User: The target is a MORN repeat variant from Salipaludibacillus aurantiacus.

Target sequence: MVKYNVVKIEYHDKNGKKIKFDCQDVELFDNTPEYTGYWSAERVTYKDFRLTEKNRSQFIFYTDQHIRLEGRGAVQSNGQNGYSIIGEGELVRK

Starting nanobody, numbered sequentially along the chain: QVQLQESGGGLVQAGGSLRLSCAASGTIVSTNKMGWYRQAPGKQREWVAGILKSGITLYADFVKGRFTISRDNAKNTVFLQMNSLKPEDTAVYYCNRPRFGLKPSDLPWGKGTQVTVSS

Here is the predicted structure of the unmutated complex.
């Protein structure tokens, strides 16, 4: 399992508009070395994710180590604890 | 402590179908994201499908279109309907609650259910 600290997230909303926002305290867990397609980004606090909760999107994660990772996923609400992005397939380093 | 019991595997010819079941204790299925995983001999365990609390379903690229994950909250059970089976789907299939902050090897895996697809 590899953990990254995420500083920015980028995706396209349901209308194709590019959304890019800064993150604080977001952790990206990548278990791909042990389990293919088993990754998540946790504690995402972007307010507009409720609008994308039912939709799958391609997400780009920008880490504090200047690594970019891309993967398809879906948003899950965790109530007051923000959101998770749950992976659907590979998380690819760019 | 949550217990998960997989069932419904068997031997089937290529092109056939199977329906796997995952019975859980308590209310874990209705209150958590759940996943199906598989492991073929000599290979790493791989994620197959997931279902979120919201009911959103997720699929690995290799199984999308052939498999359907679903759940019955009243029975605390998750299902995997597998259609158009191929020999490469031969594996032991497991269900679990994904906990991404833990190593997958540290999760409480059940015995799984064997699926064997003949040519």
């Amino acid at each position: 399992m590899v953990k990254y600290n995420v500083v920015k997230i980028e995706y396209h909303d349901k209308n194709g508009k590019k959304i890019k926002f800064d993150c604080q305290d977001v952790e990206l867990f990548d278990n791909t070395p042990e389990y293919t397609g088993y990754w998540s980004a946790e504690r995402v606090t972007y307010k507009d994710f409720r609008l994308t909760e039912k939709n799958r999107s391609q997400f780009i994660f920008y880490t504090d180590q200047h690594i970019r990772l891309e993967g398809r996923g879906a948003v899950q609400s965790n109530g007051q604890n923000g959101y998770s992005i749950i992976g659907e397939g590979e998380l690819v380093r760019k | 402590q949550v217990q998960l019991q997989e069932s419904g595997g068997g031997l089937v010819q290529a092109g056939g179908s199977l329906r796997l079941s995952c019975a859980a204790s308590g209310t874990i299925v209705s209150t958590n994201k759940m996943g199906w995983y598989r492991q073929a001999p000599g290979k790493q365990r791989e994620w197959v499908a997931g279902i979120l609390k919201s009911g959103i379903t997720l699929y690995a690229d290799f199984v999308k279109g052939r498999f359907t994950i679903s759940r019955d909250n009243a029975k605390n059970t998750v299902f995997l309907q597998m259609n158009s089976l191929k020999p490469e789907d031969t594996a032991v299939y497991y269900c679990n609650r994904p906990r991404f902050g833990l190593k997958p090897s540290d999760l409480p895996w059940g015995k799984g259910t064997q699926v064997t697809v003949s040519s």

All structures and outcomes here are model predictions, and none comes from an experiment. What happens with phenylalanine in place of the binder's Ile56?

Advisor: Predicted binding is much weaker. Ile56, in CDR2, only grazes the target's Lys54, Arg56, Ala74 and Val75, and the mutant cannot be placed reliably. A rigid ring may be too bulky for this edge.

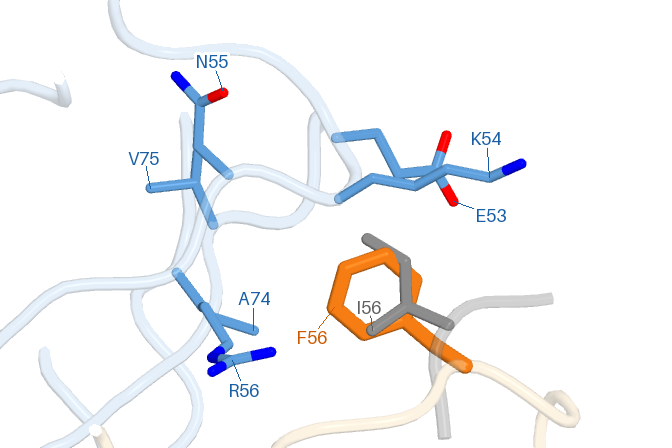
Phenylalanine in place of Ile56 near target Lys54, Arg56, Ala74 and Val75, with the old side chain gray, the new one orange and target residues blue. In every panel, a dashed line is a polar contact in that particular model; the discussion ignores those that don't recur across predictions.

User: What about isoleucine in place of Leu52?

Advisor: The predicted effect is strongly negative. This CDR2 leucine rests against the target's Gln76 and Ile86, and with isoleucine no dependable binding mode emerges. The two are equal in size, so branching closer to the backbone may spoil the fit.

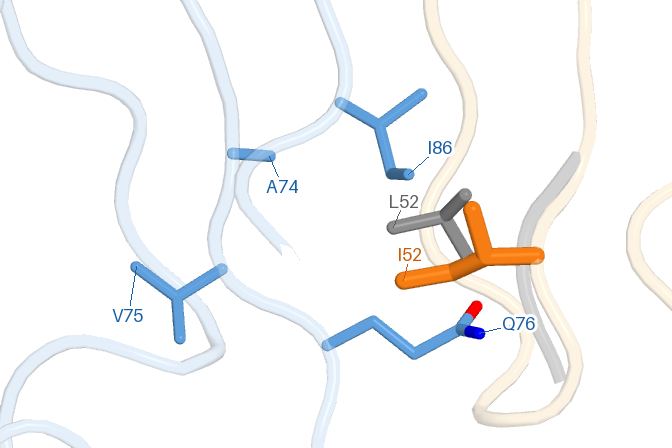
Isoleucine in place of Leu52, overlaid on the baseline pose by target Gln76 and Ile86.

User: And threonine in place of Leu52?

Advisor: Predicted binding is again far weaker, and the binder's placement is uncertain. Threonine branches like isoleucine but is shorter and more polar, so it probably cannot reproduce leucine's packing against target Gln76 and Ile86.

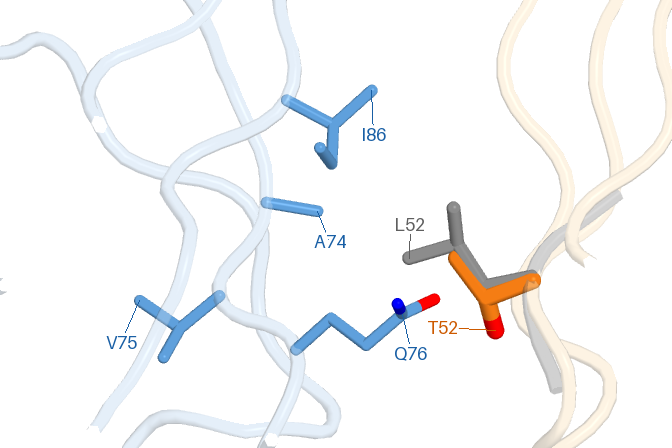
Threonine in place of Leu52, overlaid on the baseline pose by target Gln76 and Ile86.

User: How does phenylalanine in place of Leu52 do?

Advisor: It too has a large negative predicted effect, leaving no trustworthy complex. Hydrophobicity alone seems insufficient: these three rounds suggest that the starting pose depends on leucine's particular shape.

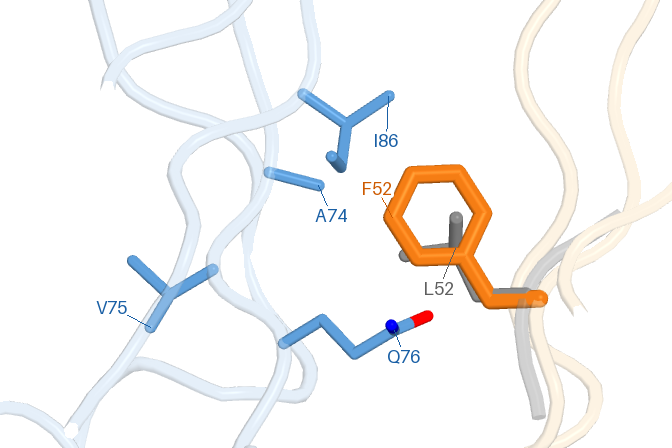
Phenylalanine in place of Leu52, overlaid on the baseline pose by target Gln76 and Ile86.

User: What does lysine in place of Arg99 do?

Advisor: It makes predicted binding much weaker. Arg99, in CDR3, hydrogen-bonds through its backbone to the target's Tyr38, while the mutant has no reliable pose. Lysine keeps both backbone and charge, so that contact does not explain the loss.

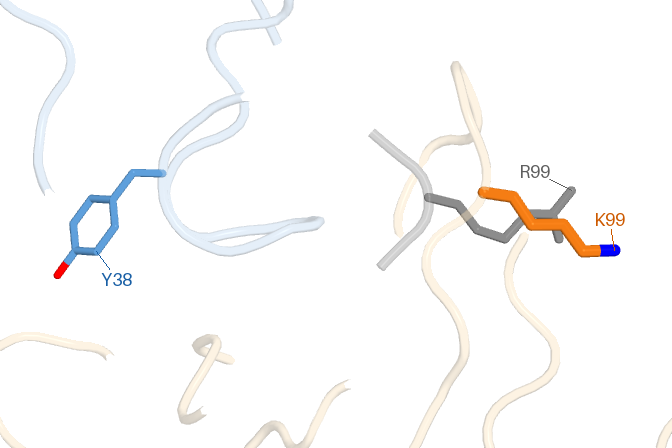
Lysine in place of Arg99, beside target Tyr38.

User: And glycine in place of Ser105?

Advisor: Predicted binding is weaker, though less drastically. Ser105 in CDR3 merely brushes the target's Tyr35, yet the mutant's placement is uncertain. Glycine may make the loop too flexible.

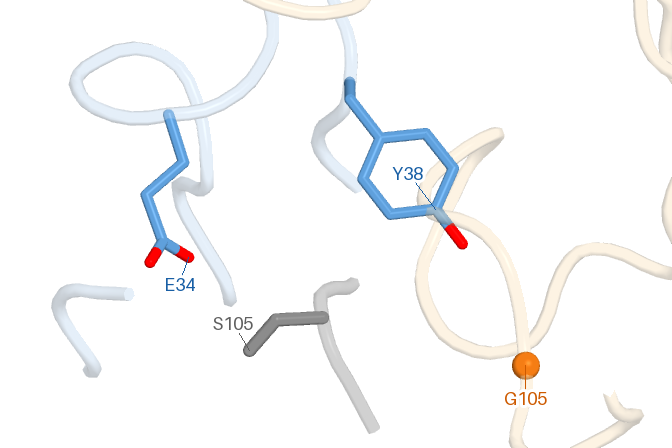
Glycine in place of Ser105, superimposed on the baseline pose near target Glu34 and Tyr38.

User: What about histidine in place of Ile56?

Advisor: The predicted effect is sharply negative. Isoleucine's light contacts around target Arg56 and Val75 give way to an unresolved binding mode. As with phenylalanine, a ring may fit poorly here.

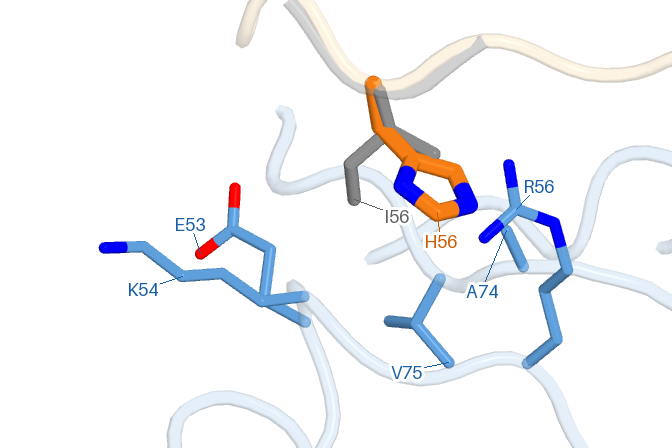
Histidine in place of Ile56, superimposed on the baseline pose near target Lys54, Arg56 and Val75.

User: This round combines glutamate in place of Tyr59, valine in place of Pro98 and tyrosine in place of Phe100. What results?

Advisor: Predicted binding is far weaker, with no credible pose. In the baseline, Tyr59 of CDR2 skims target Glu88. In CDR3, Pro98 lies against target Tyr38, and Phe100 nestles among target Phe29, Tyr38, Trp39, Ser40 and Ile86. Charge repulsion, a looser loop or a buried hydroxyl could each contribute, but the round cannot separate them.

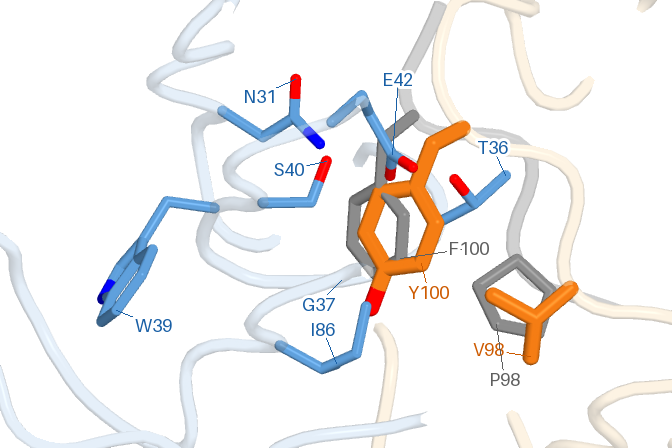
Tyrosine in place of Phe100 and valine in place of Pro98, near target Trp39, Ser40 and Ile86.

User: What about proline in place of Phe100?

Advisor: Predicted binding is essentially unchanged, so the starting design remains the baseline. Of the aromatic ring's partners, proline keeps only target Phe29, and it adds Glu42. Binder Tyr37 and Gln44 lose their packing against target Tyr38 and Glu34, respectively. A new salt bridge from binder Lys33 to target Glu42 may offset these losses.

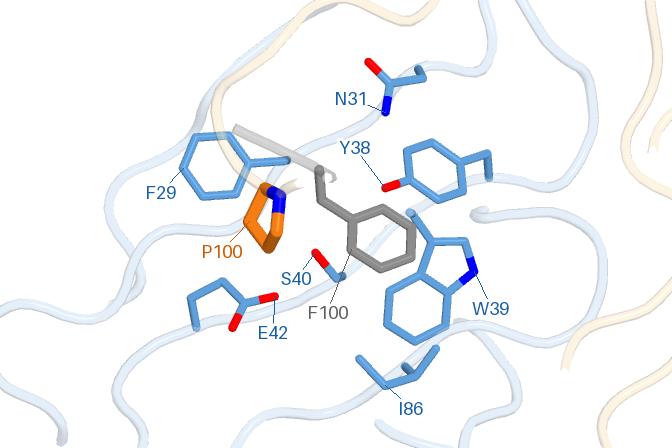
Proline in place of Phe100, among target Phe29, Tyr38, Trp39 and Glu42.

User: And alanine in place of Gly101?

Advisor: Predicted binding is stronger, and this becomes the baseline. The CDR3 glycine hardly reaches target Met1 and Phe29, whereas alanine settles against Phe29, and binder Phe100 gains a backbone hydrogen bond to target Asn31. The methyl group plausibly supplies nonpolar contact while steadying the loop.

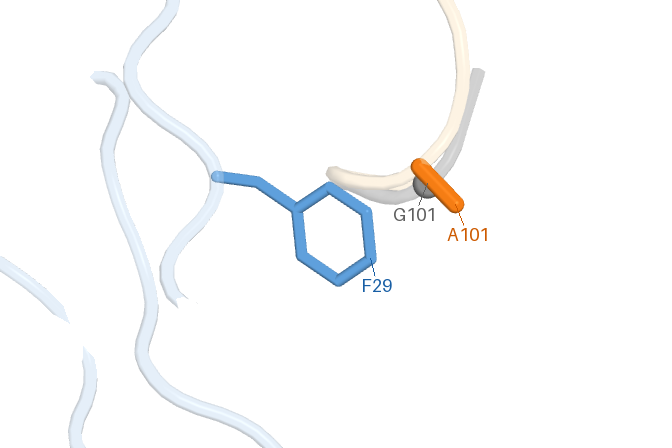
Alanine in place of Gly101, beside target Phe29.

User: What comes of isoleucine in place of Lys33, leucine in place of Lys53 and arginine in place of Ala101?

Advisor: Together they have a strongly negative predicted effect, and the complex is no longer well defined. In the baseline, Lys33 of CDR1 leans on target Ile86, Lys53 of CDR2 meets target Gln76 through packing and a backbone hydrogen bond, and Ala101 touches target Phe29. A long, charged arginine may suit that last spot poorly, but no single mutation can be blamed.

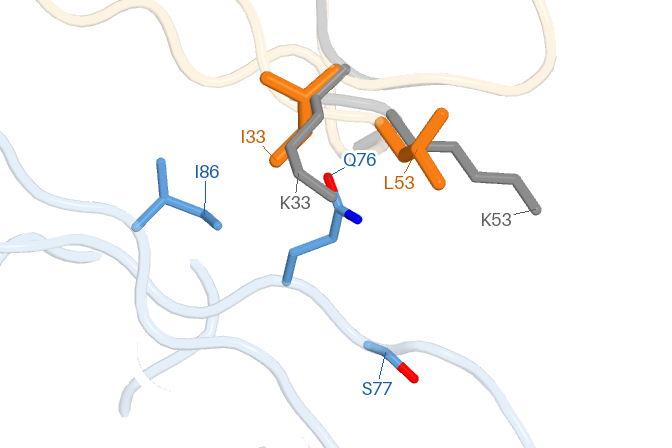
Isoleucine in place of Lys33 and leucine in place of Lys53, overlaid on the baseline pose by target Gln76, Ser77 and Ile86.

User: How about tyrosine in place of Lys33?

Advisor: The predicted effect is positive, and Tyr33 joins Ala101 in the baseline. Like lysine, tyrosine sits against target Ile86, while binder Leu52 loses its contact there. An aromatic ring probably covers this hydrophobic residue better than a flexible, charged chain does.

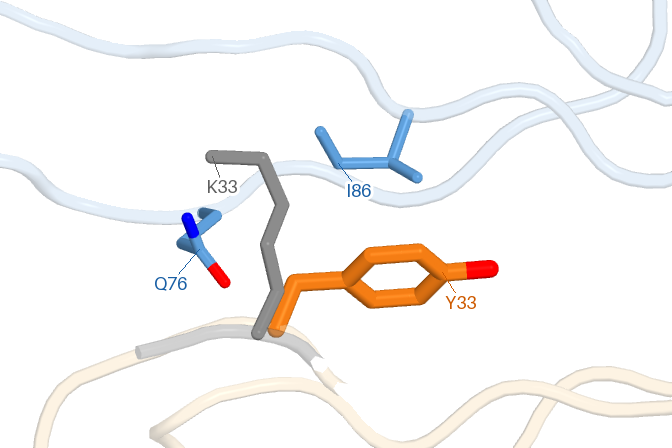
Tyrosine in place of Lys33, near target Gln76 and Ile86.

User: And threonine in place of Lys53?

Advisor: Predicted binding is weaker, so lysine stays. Threonine retains the backbone hydrogen bond to target Gln76 but loses the packing there and a hydrogen bond to target Asn78, perhaps for lack of reach. In CDR3, Phe100, Ala101 and Pro104 also lose their respective contacts with target Trp39, Phe29 and Asn31.

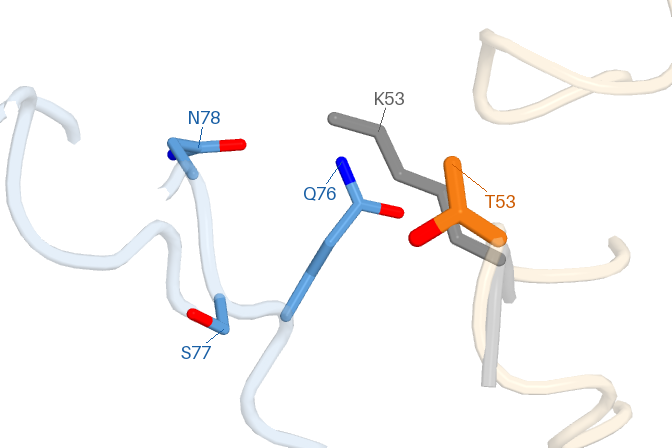
Threonine in place of Lys53, alongside target Gln76, Ser77 and Asn78.

User: What does serine in place of Leu58 do?

Advisor: It makes predicted binding stronger and is carried forward. The CDR2 leucine lies against target Arg56, Ala74, Ile86 and Glu88. Serine stays against Arg56 and hydrogen-bonds to Glu88, suggesting that a small hydroxyl suits these charged neighbors.

The binder also shifts. Its Asn32 and the backbone of its Tyr33 now hydrogen-bond to target Gln76, and Tyr33 reaches target Ala74. Meanwhile, Gln76 loses the packing from binder Leu52 and the backbone bond from Lys53, and binder Ile56 leaves target Lys54. The gain may partly reflect this rearrangement.

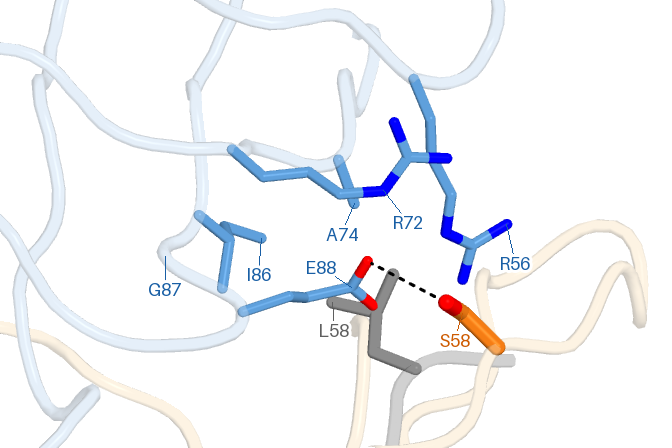
Serine in place of Leu58, among target Arg56, Ala74, Ile86 and Glu88.

User: What about glutamate in place of Thr57?

Advisor: The predicted effect is about neutral, and the baseline stands. Either CDR2 residue only grazes target Arg56, and no salt bridge appears despite the opposite charges of glutamate and arginine.

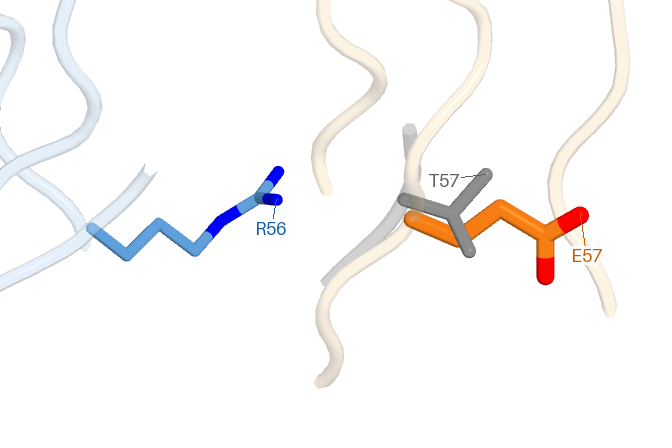
Glutamate in place of Thr57, near target Arg56.

User: How do arginine in place of Tyr33, isoleucine in place of Leu52 and serine in place of Ile56 fare together?

Advisor: Predicted binding is much weaker, and the binder has no dependable position. Baseline Tyr33 covers target Ala74, Ile86 and Glu88, hydrogen-bonding to Glu88 and, through its backbone, to Gln76. Leu52 rests on target Asn55 and Arg56, which Ile56 only skims. Losing the tyrosine could be costly, but isoleucine at 52 is already unfavorable in the starting design, so the cause remains open.

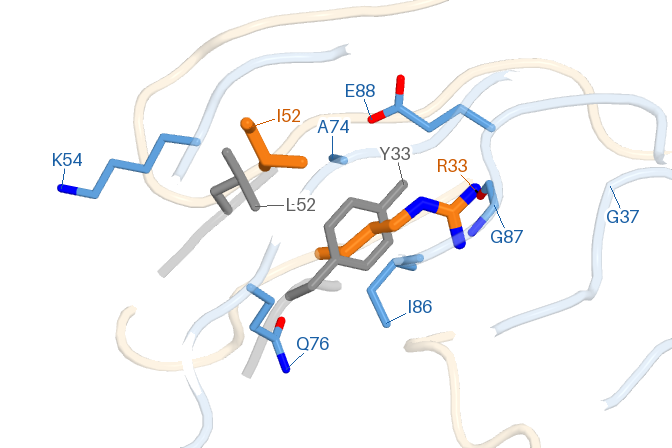
Arginine in place of Tyr33 and isoleucine in place of Leu52, near target Ala74, Gln76, Ile86 and Glu88.

User: And threonine in place of Lys53, glutamate in place of Thr57 and glycine in place of Arg99?

Advisor: The predicted effect is positive, and all three enter the baseline. Before the change, Lys53 lies against target Gln76 and hydrogen-bonds to the backbone of target Ser77. Thr53 keeps that packing and instead bonds to Gln76 through both side chain and backbone. Glu57 only brushes target Arg56. Position 99 stays peripheral near target Ser40 and Glu42, trading a faint contact with Tyr38 for one with Phe29.

Elsewhere, binder Leu52 returns to target Gln76, and Ser58 gains a hydrogen bond to target Arg56. The bonds from binder Asn32 to target Gln76 and from the backbone of binder Arg97 to target Tyr38 disappear. Threonine at 53 is unfavorable alone on an earlier baseline, so the shifted pose or its companion mutations may change its fit. None of the three can take sole credit.

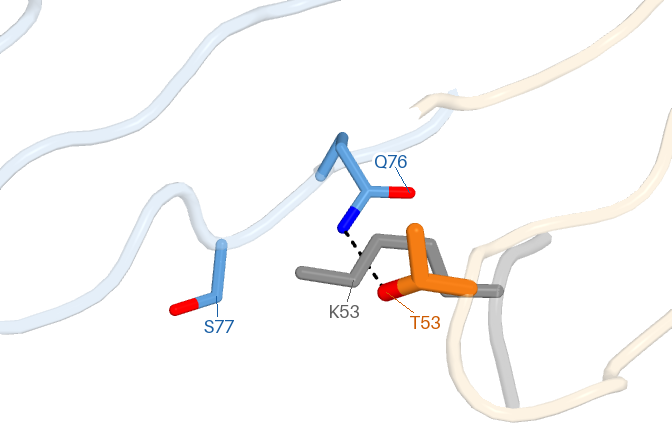
Threonine in place of Lys53, beside target Gln76 and Ser77.

User: Which design is best overall, and what does this target want from a binder?

Advisor: The current baseline is best, with far stronger predicted binding than the start and a confidently modelled interface. It carries Tyr33, Thr53, Glu57, Ser58, Gly99 and Ala101.

Its sequence: QVQLQESGGGLVQAGGSLRLSCAASGTIVSTNYMGWYRQAPGKQREWVAGILTSGIESYADFVKGRFTISRDNAKNTVFLQMNSLKPEDTAVYYCNRPGFALKPSDLPWGKGTQVTVSS

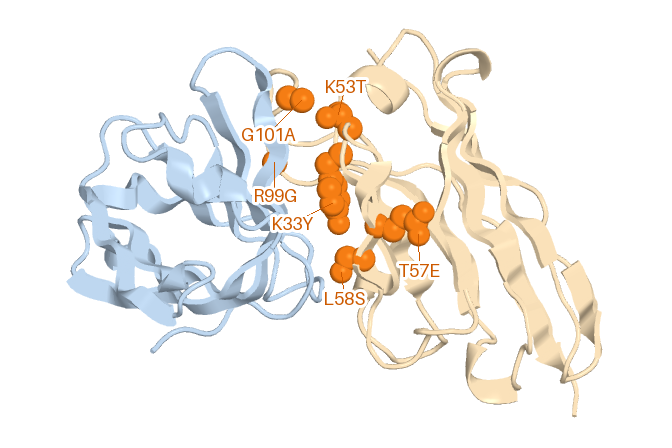
The whole final complex, with the target pale blue, the binder pale orange and side chains that differ from the start as orange spheres.

The predictions favor a hydrogen-bonding aromatic at binder position 33, where tyrosine covers target Ala74 and Ile86 and bonds to Glu88. In CDR2, they favor leucine at 52 against target Asn55 and Gln76, isoleucine at 56 against Asn55, and a small hydroxyl at 58 between target Arg56 and Glu88. Threonine at 53 pairs with target Gln76, though it is supported only in the final combination.

In CDR3, Pro98 fits against target Tyr38, Trp39, Ser40 and Ile86, polar Asn96 bonds to Tyr38, and positively charged Arg97 forms a salt bridge with target Glu42. Alanine is preferred over glycine at 101 in the earlier pose, although it is not a main final contact. The binder's framework residues Tyr37, Gln44, Arg45, Trp47 and Trp109 grip the target from Pro33 to Tyr38 through aromatic packing and hydrogen bonds. Alternatives there, and at 96 and 97, are untested.

At least in the starting pose, the predictions argue against rings at 56, beta-branched or aromatic residues at 52, lysine at 99 and glycine at 105.